Researcher: The target is a DNA methyltransferase from the Terrabacteria group, possibly just one domain of it.

Target sequence: MDRALAARMLEVVQDIPPGRVATYGDVAARAGSASPRFAGWVLAHLSDETTPWHRVIRADGRLVAALREEQSRRLRTEGVPVDDGRVDLAHYRLRE

Starting nanobody: QVQLVESGGGLVQAGGSLRLSCAASGSDLFFLGIGWYRQAPGKQRELVAAIINNIITKYADSVKGRFTLSRDNAKNTVYLQMNSLKPEDTAVYYCNVDNLDDYWGQGTQVTVSS

Predicted structure:
Amino acid sequence: MDRALAARMLEVVQDIPPGRVATYGDVAARAGSASPRFAGWVLAHLSDETTPWHRVIRADGRLVAALREEQSRRLRTEGVPVDDGRVDLAHYRLRE
Amino acid sequence: QVQLVESGGGLVQAGGSLRLSCAASGSDLFFLGIGWYRQAPGKQRELVAAIINNIITKYADSVKGRFTLSRDNAKNTVYLQMNSLKPEDTAVYYCNVDNLDDYWGQGTQVTVSS
Repeated sequence: MDRALAARMLEVVQDIPPGRVATYGDVAARAGSASPRFAGWVLAHLSDETTPWHRVIRADGRLVAALREEQSRRLRTEGVPVDDGRVDLAHYRLRE
Repeated sequence: QVQLVESGGGLVQAGGSLRLSCAASGSDLFFLGIGWYRQAPGKQRELVAAIINNIITKYADSVKGRFTLSRDNAKNTVYLQMNSLKPEDTAVYYCNVDNLDDYWGQGTQVTVSS
């Protein structure tokens, strides 16, 4: 496991402000990686209670089925609408 | 790709127990979400229990205290222990995993008779 890359990915996730979302590909790219799958692995294995994993979503704007209810609740509290399990990436995706 | 093999369904008397298993195999065996859904005839598929990012275990209100979700990471397997079964638990139970691609099992029938 690339510990330095994983740490950079977690740092990218921590830096997503409330009211914004990033895709797994966005997290990877900002950490210097071409692997959204490794970003997924990092969140699945290395998240803790302080990690804003709820701000990371799929590239098509849909939420993971198992995450949908809890992620929607957290995103809505931060002013990000979720409609039928989907976030409007055009409006809420972190820009750079 | 991920393949899912579900097992443990069947016919059981009310008050009885069943243990469902879902074994995942293939490549990219990490899971943002892993768990079980169920669908009774004429109803929408509903969440039963899931583990989210290895942090949160969520249960449907109707099964809390009766069902227990557990996992064996070495075997990439998740289990649903279903105790105190009721006729309203009758449904096809589906394993679901997500590794940035969404995978569903074929389903296993659980029938609870009075």

Modeller: Every structure and binding outcome here is a computed prediction, not a measurement.

Researcher: Numbering sequentially along each chain, the binder's D102 in CDR3 has no steady contact with the target. Does the replacement D102E raise predicted binding?

Modeller: It does, and this variant becomes the template. E102 only grazes the target's A65, while the binder's K58 gains a salt bridge to target E70. Glutamate carries the same charge farther out, but these contacts don't clearly explain the gain.

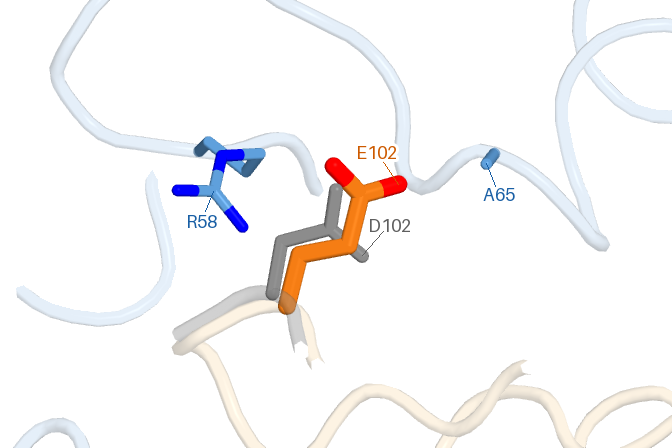
D102E beside target R58 and A65, with the old side chain gray, the new one orange and target residues blue. Only one of the repeated predictions is pictured each time, with dashes for its possible hydrogen bonds; the text counts only contacts that most of the models share.

Researcher: The binder's N53, in CDR2, rests against the target's W53. Is N53L expected to be deleterious to binding?

Modeller: No, it is predicted to be advantageous, and it joins the template. Leucine keeps that contact and adds the target's L43 and L67. Those residues form a hydrophobic patch, which probably suits leucine better than a polar amide.

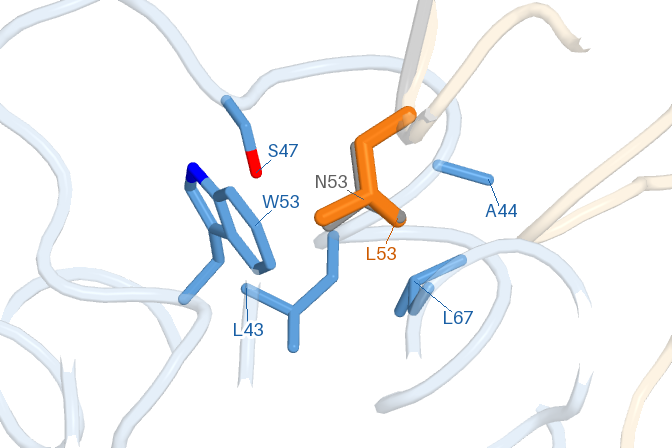
N53L with target L43, A44, S47, W53 and L67.

Researcher: In CDR1, the binder's D28 forms a salt bridge with target R37. Is the D28I variant a poorer predicted binder than the template?

Modeller: Yes, far poorer. Isoleucine finds no lasting contact. The binder's Y37 and I52 gain contacts around target A65 and A66, but these apparently cannot make up for the lost charge pair.

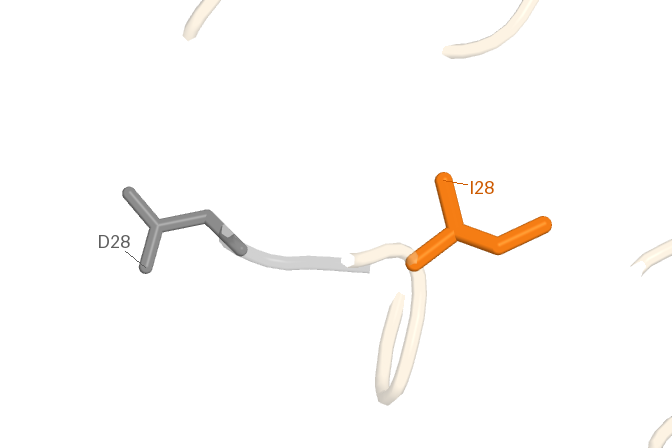
D28I, with the old binder laid onto the new pose and no target residue close enough to be drawn.

Researcher: The binder's I55, in CDR2, lies against target S47 and D48. If the template acquires I55E, which way would binding move?

Modeller: Downward, the prediction says. Glutamate holds no steady contact. The target's D48 and E49 make this loop acidic, so the replacement probably trades useful packing for repulsion.

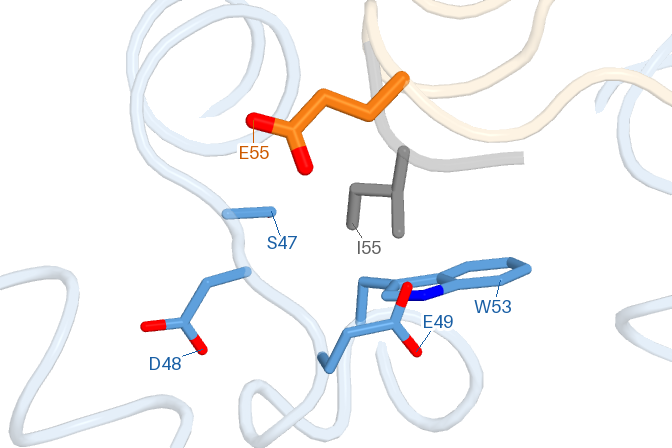
I55E with target S47, D48, E49 and W53.

Researcher: The binder's L29, in CDR1, has no stable partner on the target. In what direction, if any, would L29D move binding?

Modeller: Predicted binding stays about where it is, so the template stands. Aspartate just brushes target W41 and H45, and a few contacts shift elsewhere. The position seems peripheral enough to accept either side chain.

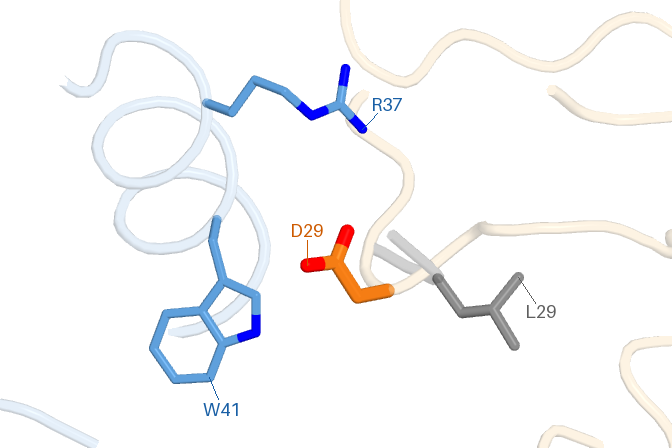
L29D with target R37 and W41.

Researcher: Also in CDR1, the binder's G33 lightly touches target A66 and L67. Will the target be bound less tightly after G33R?

Modeller: Yes, much less tightly in the prediction, which no longer settles on a reliable pose. There are thus no new contacts to trust. Glycine has no side chain, and there may simply be no room for a long, charged one.

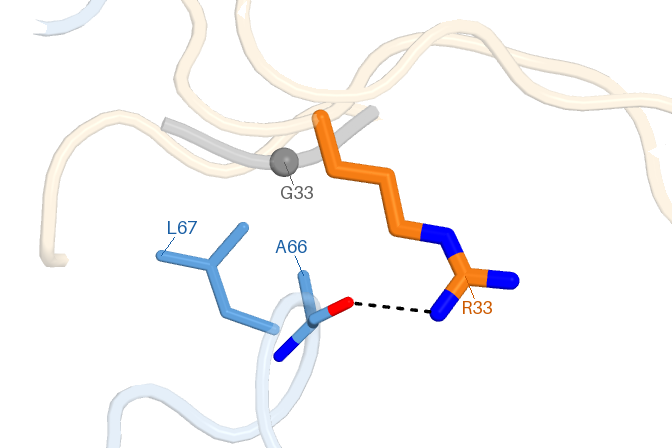
G33R with target A66 and L67.

Researcher: The binder's I56, in CDR2, makes only glancing contact with target W53, E70 and R74. Does I56Y raise predicted binding?

Modeller: It doesn't; binding is about flat, and the template keeps isoleucine. Tyrosine settles against target E70, while the binder's K58 loses its salt bridge to that residue. The gains and losses may roughly cancel.

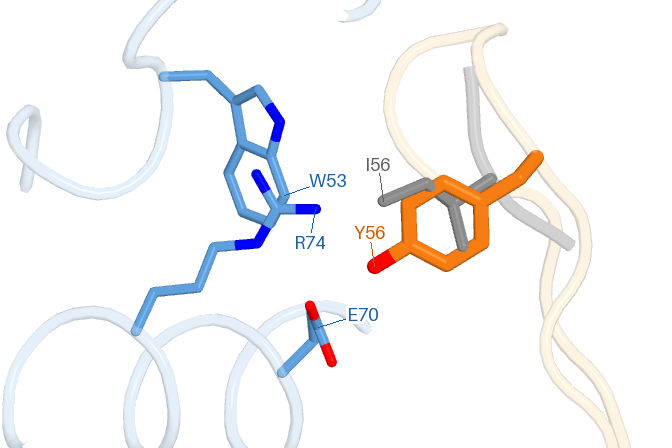
I56Y with target W53, E70 and R74.

Researcher: Starting from that same loosely engaged isoleucine, is I56P deleterious to binding?

Modeller: Yes, it is predicted to be deleterious. Proline makes no steady contact, the binder's I55 leaves target S47 and D48, and the bridge from binder K58 to target E70 goes. Proline's constrained backbone may reshape CDR2.

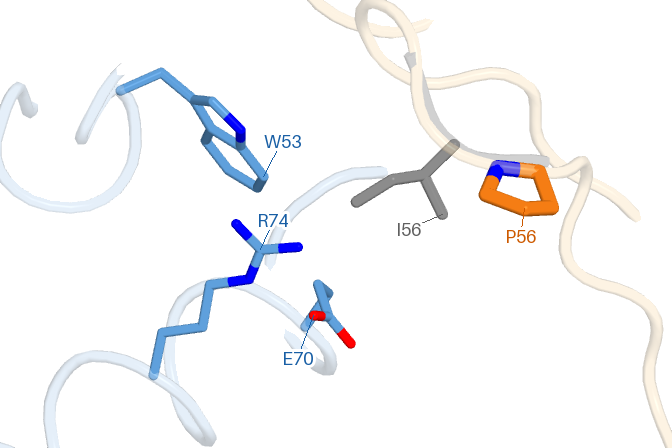
I56P with target W53, E70 and R74.

Researcher: Again replacing the isoleucine that skims target W53, E70 and R74, is the I56R variant a poorer binder than the template?

Modeller: No, it is a better predicted binder and becomes the template. Arginine forms salt bridges with target E49 and E70, although the binder's K58 gives up E70. A long cation reaching both acids probably supplies what isoleucine, tyrosine and proline cannot.

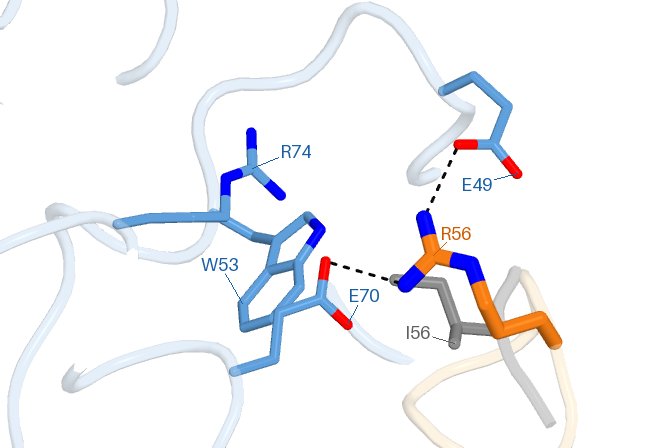
I56R with target E49, W53, E70 and R74.

Researcher: The binder's F30, in CDR1, sits against target R37, G40 and W41. If the template acquires F30Y, where would binding go?

Modeller: Sharply downward, by prediction. Tyrosine still contacts G40 and W41 and hydrogen-bonds to the backbone of R37. Elsewhere, binder N54 loses its packing on target A44, and binder E102 loses a salt bridge to target R62. Accommodating the hydroxyl may shift the whole binder.

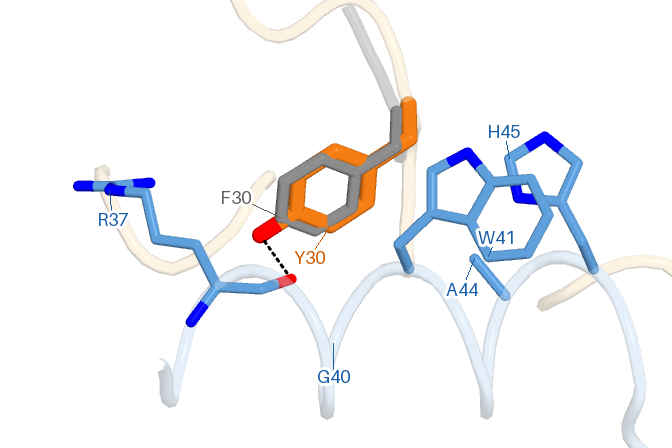
F30Y with target R37, G40, W41, A44 and H45.

Researcher: The binder's I52, in CDR2, nestles against target W53 and L67. In what direction, if any, would I52L move binding?

Modeller: Far downward, according to the prediction. Leucine keeps L67 but loses W53, and the same binder N54 and E102 contacts disappear. The two side chains are equal in size, so the fit likely depends on isoleucine branching closer to the backbone.

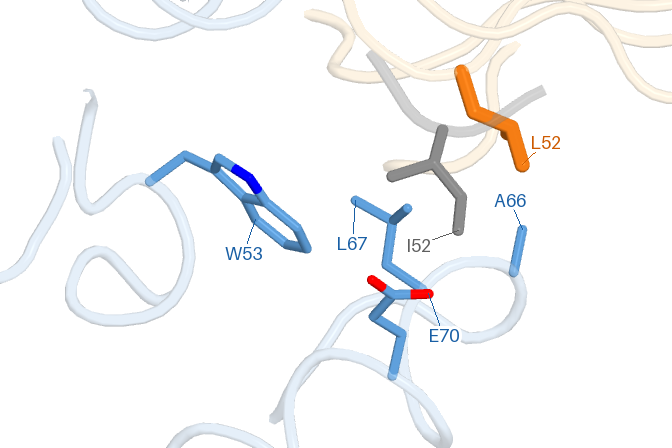
I52L with target W53, A66, L67 and E70.

Researcher: The binder's L53 now contacts target A44, W53 and L67. Will the target be bound less tightly after L53W?

Modeller: Yes, the expected binding is far weaker, and no dependable pose emerges. Tryptophan is hydrophobic too, but probably too bulky for the space leucine fills.

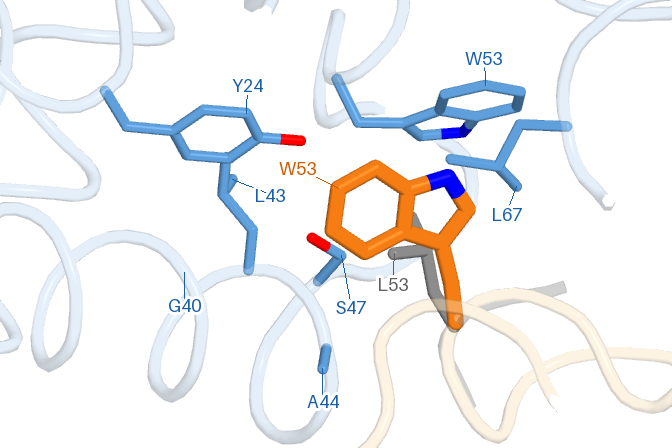
L53W with target Y24, G40, L43, A44, S47, W53 and L67.

Researcher: The binder's K58, in CDR2, lies along target E69 and forms a salt bridge with it. Does K58P raise predicted binding?

Modeller: It doesn't; it lowers it. Proline has no lasting contact, binder I52 leaves target W53, and binder N54 loses its backbone hydrogen bond to target A44. Both the missing charge and a distorted backbone could contribute.

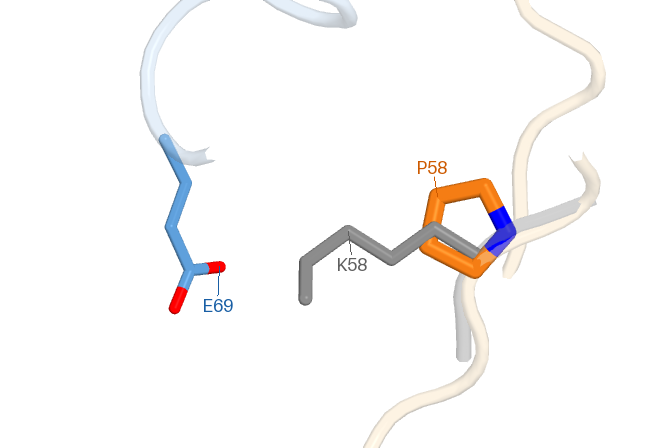
K58P with target E69.

Researcher: In CDR3, the binder's N96 only grazes target A65 and A66. Is N96D deleterious to binding?

Modeller: Yes, strongly so in the prediction. Aspartate still brushes A66, but the binder's L53 and N54 lose their hold on target A44. A charge beside these alanines may be costly to bury, though such faint local contacts don't explain so large a drop.

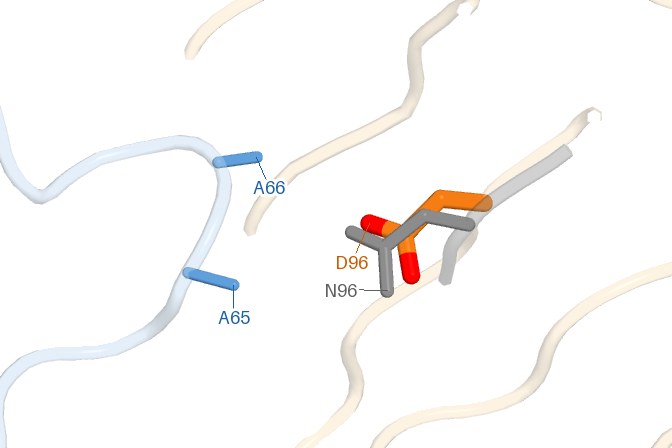
N96D with target A65 and A66.

Researcher: The binder's L32, in CDR1, packs against target Y24, G40 and V64. Is the L32Y variant a poorer binder than the template?

Modeller: Yes, it is predicted to be much poorer. Tyrosine keeps those partners, adds target A44 and L67, and hydrogen-bonds to the G40 backbone. However, binder Y37 loses target A65 and A66, and binder I52 loses target W53. The larger ring may wedge the surfaces apart, so extra local contacts can mislead.

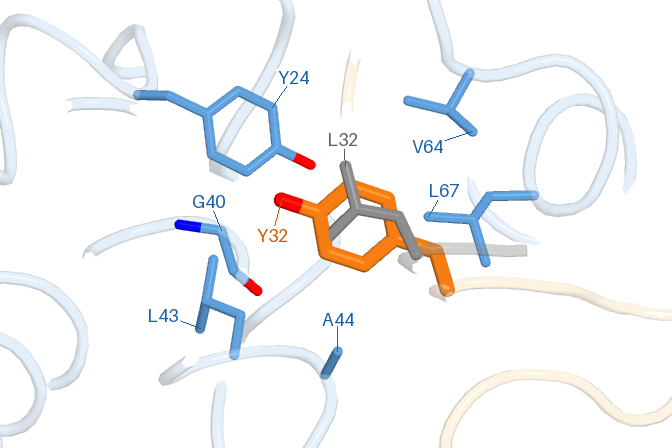
L32Y with target Y24, G40, L43, A44, V64 and L67.

Researcher: Returning to the binder's L53, against target A44, W53 and L67, which way would binding move with L53Q?

Modeller: Steeply downward, the prediction indicates. Glutamine hydrogen-bonds to target S47 and stays against W53, but loses A44 and L67. Binder N54 also loses a hydrogen bond to the backbone of target H45. With asparagine and tryptophan both behind leucine too, the site appears to prefer a medium-sized, nonpolar side chain.

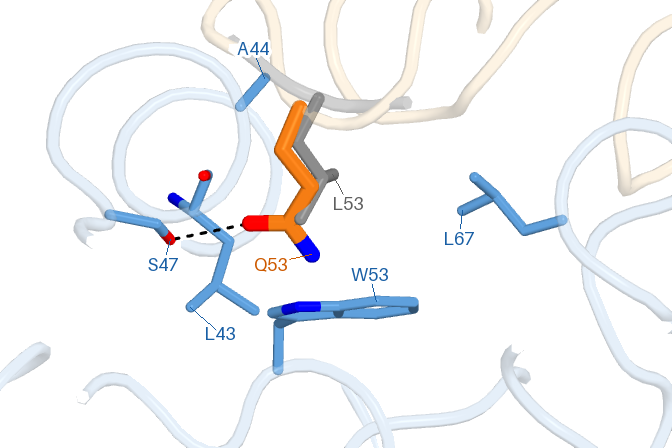
L53Q with target L43, A44, S47, W53 and L67.

Researcher: Which design comes out best overall?

Modeller: The template carrying D102E, N53L and I56R. It is predicted to bind far better than the starting nanobody, with a confidently modelled interface.

Final sequence: QVQLVESGGGLVQAGGSLRLSCAASGSDLFFLGIGWYRQAPGKQRELVAAIILNIRTKYADSVKGRFTLSRDNAKNTVYLQMNSLKPEDTAVYYCNVDNLDEYWGQGTQVTVSS

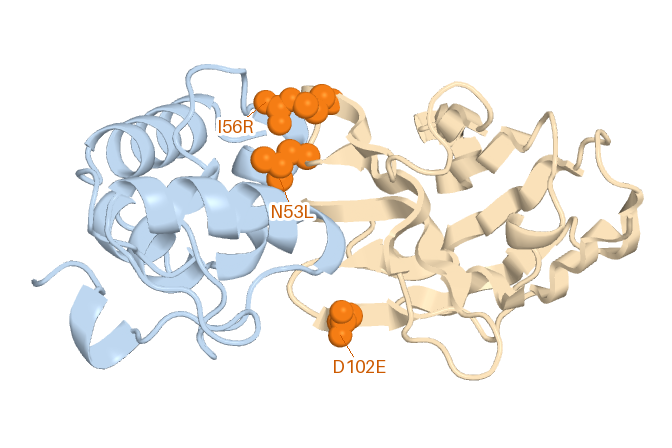
The whole final complex, with the target pale blue, the binder pale orange and side chains that differ from the start as orange spheres.

Researcher: What does this target want from a binder?

Modeller: The predictions favor a closely fitted hydrophobic core. On the binder, that means phenylalanine at 30 against target R37, G40 and W41, leucine at 32 against target Y24, G40 and V64, and isoleucine at 52 with leucine at 53 over target W53 and L67.

Around that core, they favor complementary charges. Binder D28 pairs with target R37, and E102 with target R62. Binder R56 meets target E49 and E70, and binder K58 meets target E69. The model also has binder N54 hydrogen-bonding to the target backbone, and CDR3 residues 98 to 101 engaging target R37 and R58, though no variant probes those positions.

The predictions disfavor extra bulk at binder positions 32, 33 and 53, a polar amide at 53, acids at 55 or 96, proline at 56 or 58, and losing the acid at 28. Even an added hydroxyl at 30 or a moved branch at 52 is computed to be costly, so the core is best kept at its present shape.